The starting design is a 74-residue minibinder that lays a five-stranded sheet across helices of its target, a CBS domain protein.

Target sequence: MVDLTAPRIEDVVRLPEDAFLDQVAETMHAEDVGSVVVTGDTTDLAGIVTDRDLALALRDGIDPEQTTVDEVMTPDPVTAEQGAEIFEVVETMREEDVRRLPLVDEAGDVVRLVSLDDALVLLGEEMADVAELVETQV

Starting binder sequence: GPKLDPSLEIDEDGNPYTRIIVTFISKKGKKLIWDIHVYKEPVKIDGEDYNYYSITIIFQDGSIEYVSFYRLRN

Structure prediction before any mutation:
Amino acid sequence: MVDLTAPRIEDVVRLPEDAFLDQVAETMHAEDVGSVVVTGDTTDLAGIVTDRDLALALRDGIDPEQTTVDEVMTPDPVTAEQGAEIFEVVETMREEDVRRLPLVDEAGDVVRLVSLDDALVLLGEEMADVAELVETQV
Amino acid sequence: GPKLDPSLEIDEDGNPYTRIIVTFISKKGKKLIWDIHVYKEPVKIDGEDYNYYSITIIFQDGSIEYVSFYRLRN
């Protein structure tokens, strides 16, 4: 059973909706993360922003010192419960065409931000165990 | 459950691997196909032997993801 809340999945980095994009970029660098959860006044999860979102905004000429993260973030993202099984998390990401999926607790607070790449590596490691057993029995 | 269909194959560069195809069906009835290549030759990293795995994942809609990794050889 793959545990998506285990230490192998990095802790969530948060910034408020009114953070400027240059602050978001500085935080991603300082925390060594490619994505950030955006918090709102009444919610732990107003949105998600990624390093790709920032790069596209800058390419399009957006001024990072005058633009707040809520203007470029993905608002109201699809989520999963923290106890969701990894196959269902991957399926949700594919169905919603997202490569990041927040896991939330019963209060709606973000426990983890799962990437598709990390989820696939974890599943691949499980499949390698099966493959190794089959190979040795041939 | 998963279906295992092992075969011994050789890649374009002559590297032998065991190929295992696993089909999962999610709780929502969607198929995920895992085309697993377990390479026969160990890879030496920092003096230790590792097995190399290369996996192609095919989703119900035909889209593809790739994953590869090394595991310490026991």

All structures and outcomes here are computed, and none has been checked by experiment.

The middle of the interface is largely nonpolar. The binder's F24, W34, I36, I55, I57, V67 and F69 cover the target's F87 and a helical face running from L120 to A128, while binder F59 rests on target V90 and R94. Around the edge, the binder's K27, K28, K40 and R71 form salt bridges with the target's E85, E95, E135 and D129, respectively. Every swap below is in the binder.

The first candidate is K30N+F59Q, and its predicted affinity is far lower. Beforehand, K30 only grazes the target's E91 and E95, while F59 supplies aromatic packing. Losing a ring and a positive charge together may weaken this edge of the starting interface, but the candidate cannot be placed reliably on the target, so there are no new contacts to inspect. Neither swap is kept.

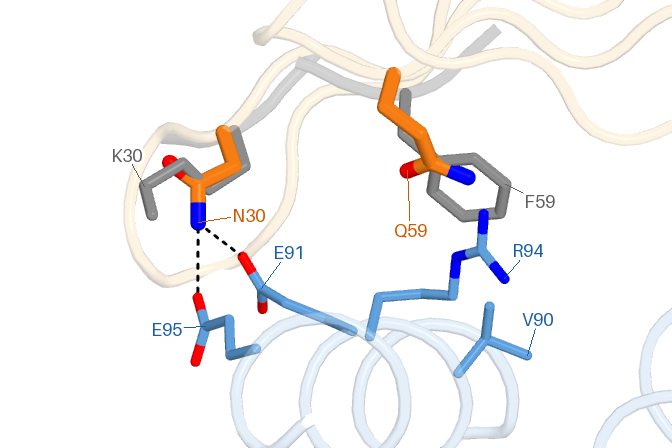
F59Q and K30N near target V90, E91, R94 and E95, with old side chains gray, new ones orange and target residues blue. The close-ups each come from a single predicted structure, whose polar contacts are dashed; some don't hold up in repeat predictions, and the text doesn't count them.

With L8K+L32Q, computed binding goes up. L8 has no lasting contact, whereas the longer K8 lies against the target's V134 and E135. L32 only skims target F87, but the amide of Q32 hydrogen-bonds to that residue's backbone and to target E91. Polar groups plausibly suit these acidic margins better than leucine does, although the binder also shifts and neither swap can be credited alone. This becomes the best design so far.

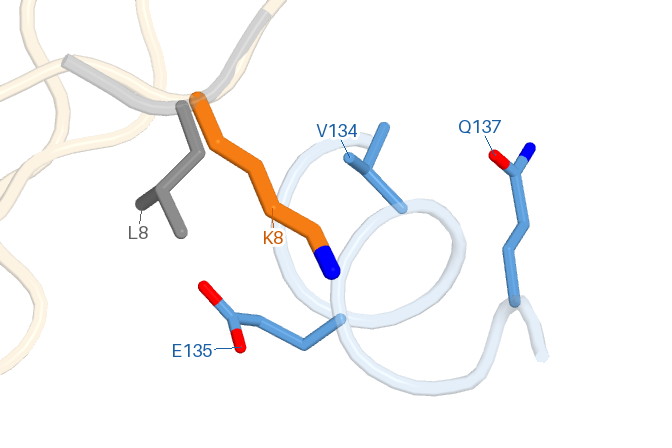
L8K near target V134, E135 and Q137, with the old binder overlaid on the new pose.

Adding S63T+I64T lowers predicted affinity. T63 hydrogen-bonds to the target's R94, which S63 hardly reaches in this pose, and position 64 stays off the target. The contacts do not clearly explain the drop, though binder V38 and R71 lose their packing on target A128 and V121. A new hydrogen bond does not guarantee an improvement, and the pair is dropped.

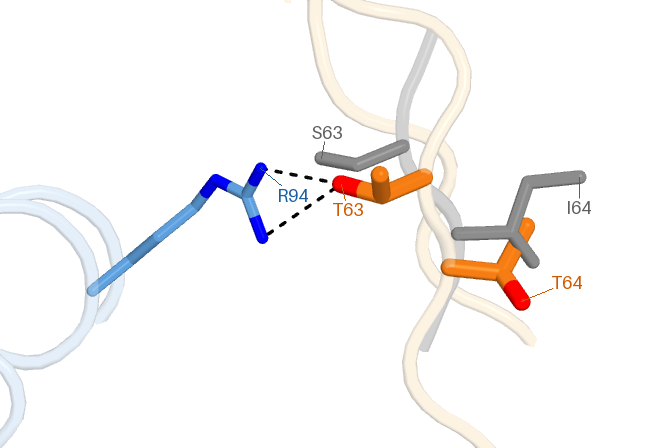
S63T and I64T with target R94.

Next comes P42E+E65D, and computed binding goes up sharply. Position 42 has no stable contact either way. E65, which pairs with the target's R94 and R99 in the starting design, has no regular partner by this stage; the shorter D65 sits against target L120. The pose moves again, bringing binder K28 into a salt bridge with target E96, P6 onto target V130 and Q32 onto target E91. Removing a proline from a strand might let the sheet settle differently, but that is an inference. Both swaps join L8K+L32Q in the best design so far.

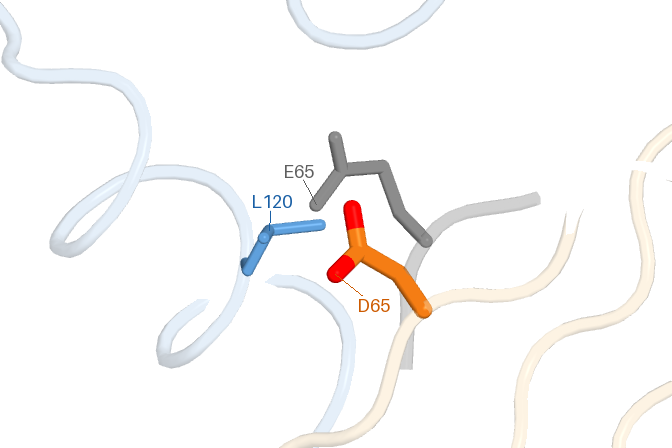
E65D beside target L120, with the old binder overlaid on the new pose.

D65E+R71E leaves predicted affinity about the same. Either acid at position 65 lies against target L120. R71 hydrogen-bonds to the backbone of target E125 and pairs with D129, whereas E71 puts a negative charge near that aspartate. New contacts elsewhere, including a salt bridge from binder K27 to target E88, may offset the repulsion. A candidate that only ties, as this one does, is not carried forward.

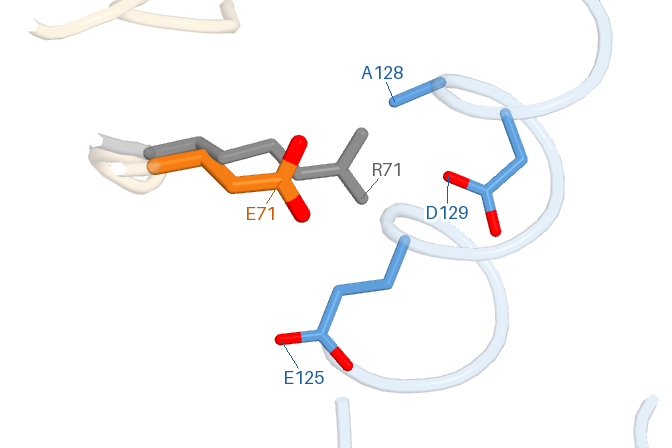
R71E with target E125, A128 and D129.

For P2M+N51Y, computed binding holds steady. Methionine rests on the target's F87 just as proline does, suggesting that either nonpolar side chain serves in this loop. N51 only brushes target E132, and the larger tyrosine finds no lasting partner.

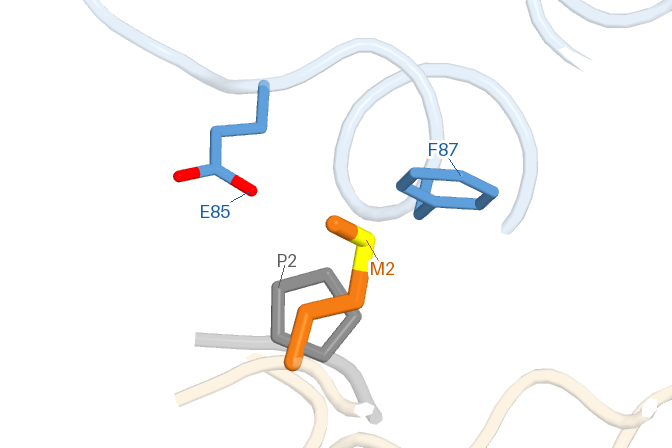
P2M beside target E85 and F87.

The candidate L4F+Y53F makes little difference to predicted affinity. L4 is at the limit of reach of the target's F87 and V130, while F4 nestles against both and M127. F53 keeps the ring contact with target A128 and E132 but lacks the hydroxyl that hydrogen-bonds to E132. A gain and a loss could be cancelling, or both could be unimportant.

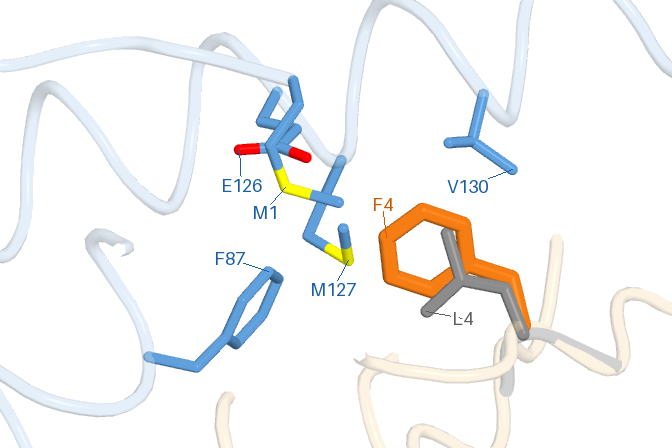
L4F among target residues including F87, M127 and V130.

Computed binding stays level with K30N+V67I. The neutral N30 gives up lysine's salt bridge to target E95, although binder S26 picks up a hydrogen bond to the same glutamate. I67 stays on target L120 and trades V121 for G124. K30N was part of the first candidate's steep fall, so its effect may depend on the pose or on the accompanying swap.

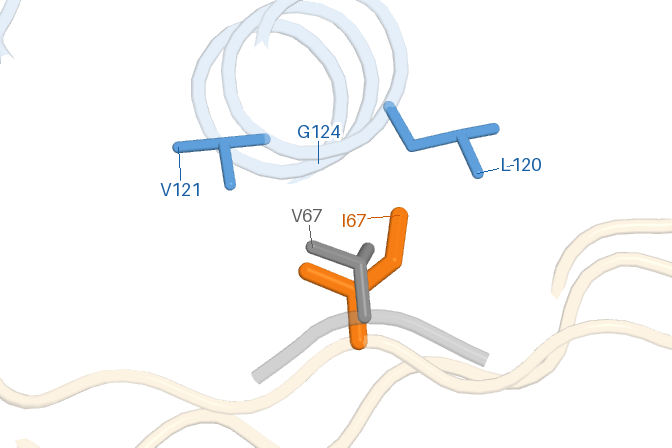
V67I with target L120, V121 and G124.

E12D+D65E gives much the same predicted affinity as the best design so far. Loop position 12 does not engage the target with either acid, and position 65 keeps its contact with target L120. Since restoring glutamate has no evident cost, the shorter aspartate alone is unlikely to explain the earlier large gain.

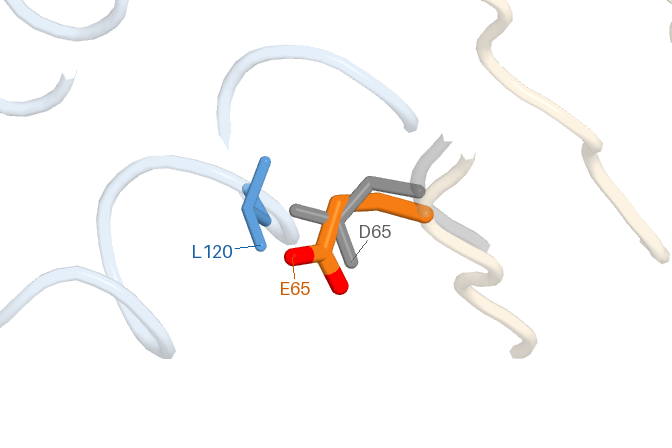
D65E next to target L120.

With L4F+D61P, computed binding is essentially unchanged. F4 again reaches the target's F87, M127 and V130, while proline removes D61's salt bridge with target R94. The fuller packing at position 4 has now brought no net benefit alongside two different swaps, though each of those removes a polar contact and could be masking one.

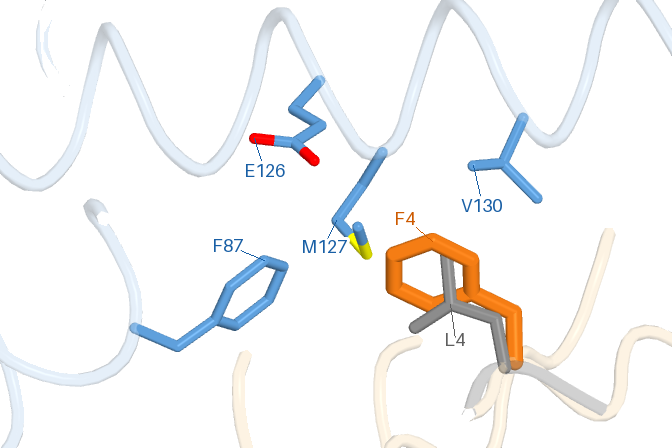
L4F with target F87, E126, M127 and V130.

Predicted affinity hardly moves for P2Y+I36M. Tyrosine keeps proline's contact with target F87 and extends to E85, and the flexible methionine adds target L123 to isoleucine's contact with M127. The binder already covers F87, L123 and M127, which may be why larger side chains here add so little.

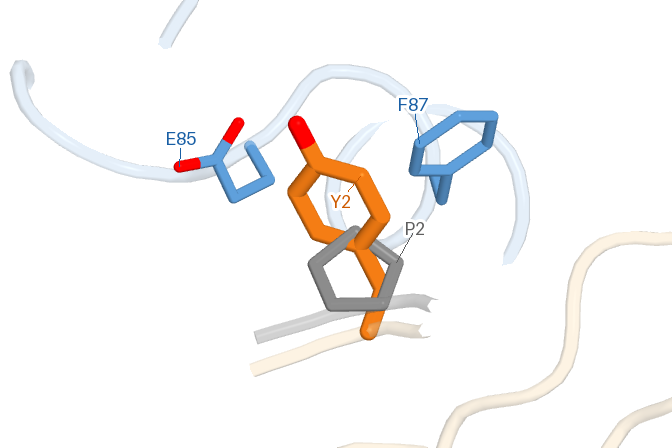
P2Y beside target E85 and F87.

K31E+D65E produces no real change in computed binding. Neither lysine nor glutamate at position 31 holds a contact with the target, which probably explains why the charge can be reversed. E65 once more takes over aspartate's place on target L120, supporting the view that either acid fits.

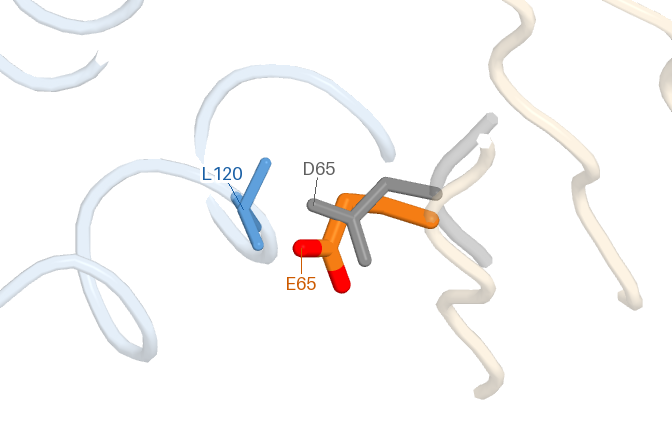
D65E and target L120.

The pair I55D+F59Q comes out about even in predicted affinity. I55 sits on the target's G124 and F59 on V90 and R94; their polar replacements make only glancing contact, D55 with G124 and M127, and Q59 with R94. Binder V38 also loses its packing and S63 its hydrogen bond. Binder L4 and K27 gain contacts with target F87 and T79, but these do not readily explain such tolerance. F59Q, like K30N, evidently need not be damaging in every setting.

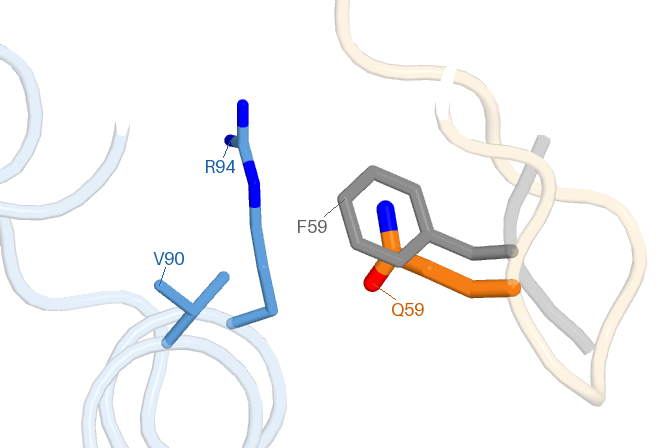
F59Q with target V90 and R94.

After I25K+V67L, computed binding remains where it was. Position 25 is out of contact before and after. V67 fits against the target's L120 and V121, whereas leucine only skims L120 and G124, and binder F59 comes off target V90. Valine, isoleucine and leucine have all given similar results, so the exact fit at position 67 seems to matter little.

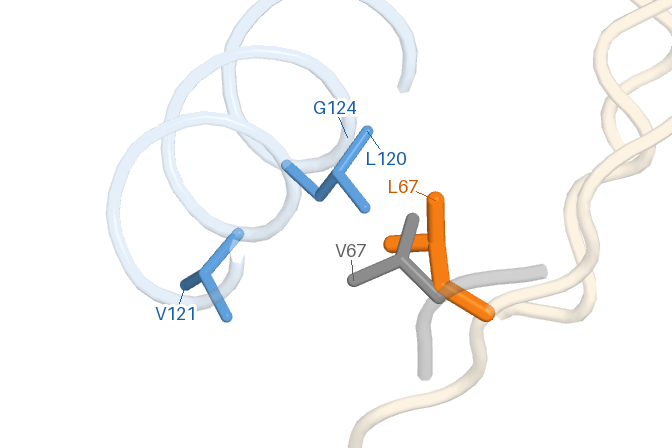
V67L near target L120, V121 and G124.

I57V+F69L has no clear effect on predicted affinity. The smaller V57 still reaches the target's L123. L69 retains phenylalanine's contacts with target G124 and E125 but loses A128. Both positions remain nonpolar, which may be enough to cover this stretch of helix.

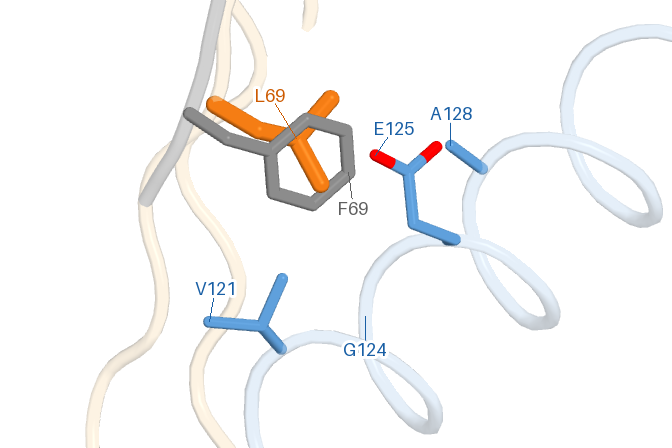
F69L with target V121, G124, E125 and A128.

With K8Q+K27I, computed binding is about the same. Q8 lies on target V134 as K8 does, suggesting that a positive charge is not required there. K27 rests against target E88 and hydrogen-bonds to it through the backbone, while I27 only brushes E88 and T92. New contacts from binder L4 to target F87 and from binder S26 to target E95 may compensate.

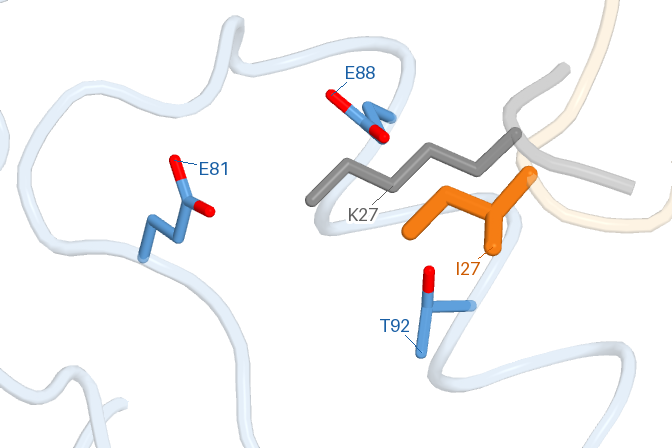
K27I near target E81, E88 and T92.

The best design overall is the fourth candidate, carrying L8K+L32Q+P42E+E65D. Its predicted affinity is far higher than the starting design's, and its interface is modelled with confidence.

Final binder sequence: GPKLDPSKEIDEDGNPYTRIIVTFISKKGKKQIWDIHVYKEEVKIDGEDYNYYSITIIFQDGSIDYVSFYRLRN

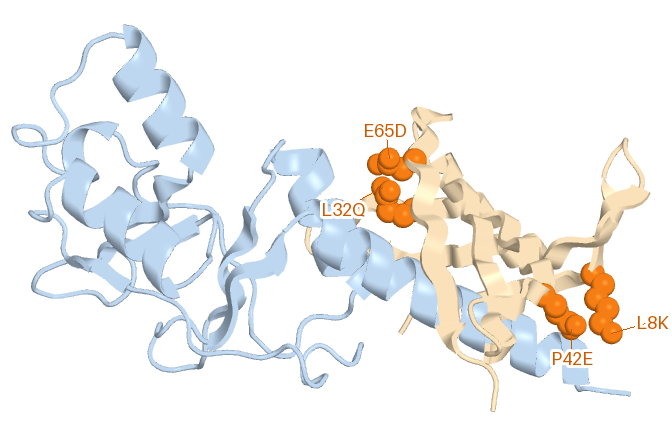
The whole final complex, with the target pale blue, the binder pale orange and the side chains that differ from the start as orange spheres.

Against this target, the predictions favor a sheet with a nonpolar centre and a polar rim. In the centre, the binder's V22, F24 and W34 cover target F87, and its I20, I36 and V38 cover target M127. Binder Y53, I55, I57, V67 and F69 follow the target helix from L120 to E132. Aromatic or aliphatic side chains suit these sites, with latitude in size at positions 36, 57, 67 and 69. Even polar residues at 55 and 59 are tolerated in the final pose. The case for F24 and W34 rests on contacts alone, since neither is ever swapped.

At the rim, binder K28, K30, K40 and R71 meet the target's acidic residues, and D61 meets its R94, although several of these salt bridges can be lost without a net predicted cost. The gains in computed binding come with long polar side chains at positions 8 and 32, and with glutamate replacing proline at 42 alongside an acid at 65, where either length serves. Both gains involve paired swaps and a shift of the whole binder, while extra bulk on already covered patches brings no net benefit. The predictions argue against S63T+I64T and, in the starting pose, against giving up K30 and F59 together.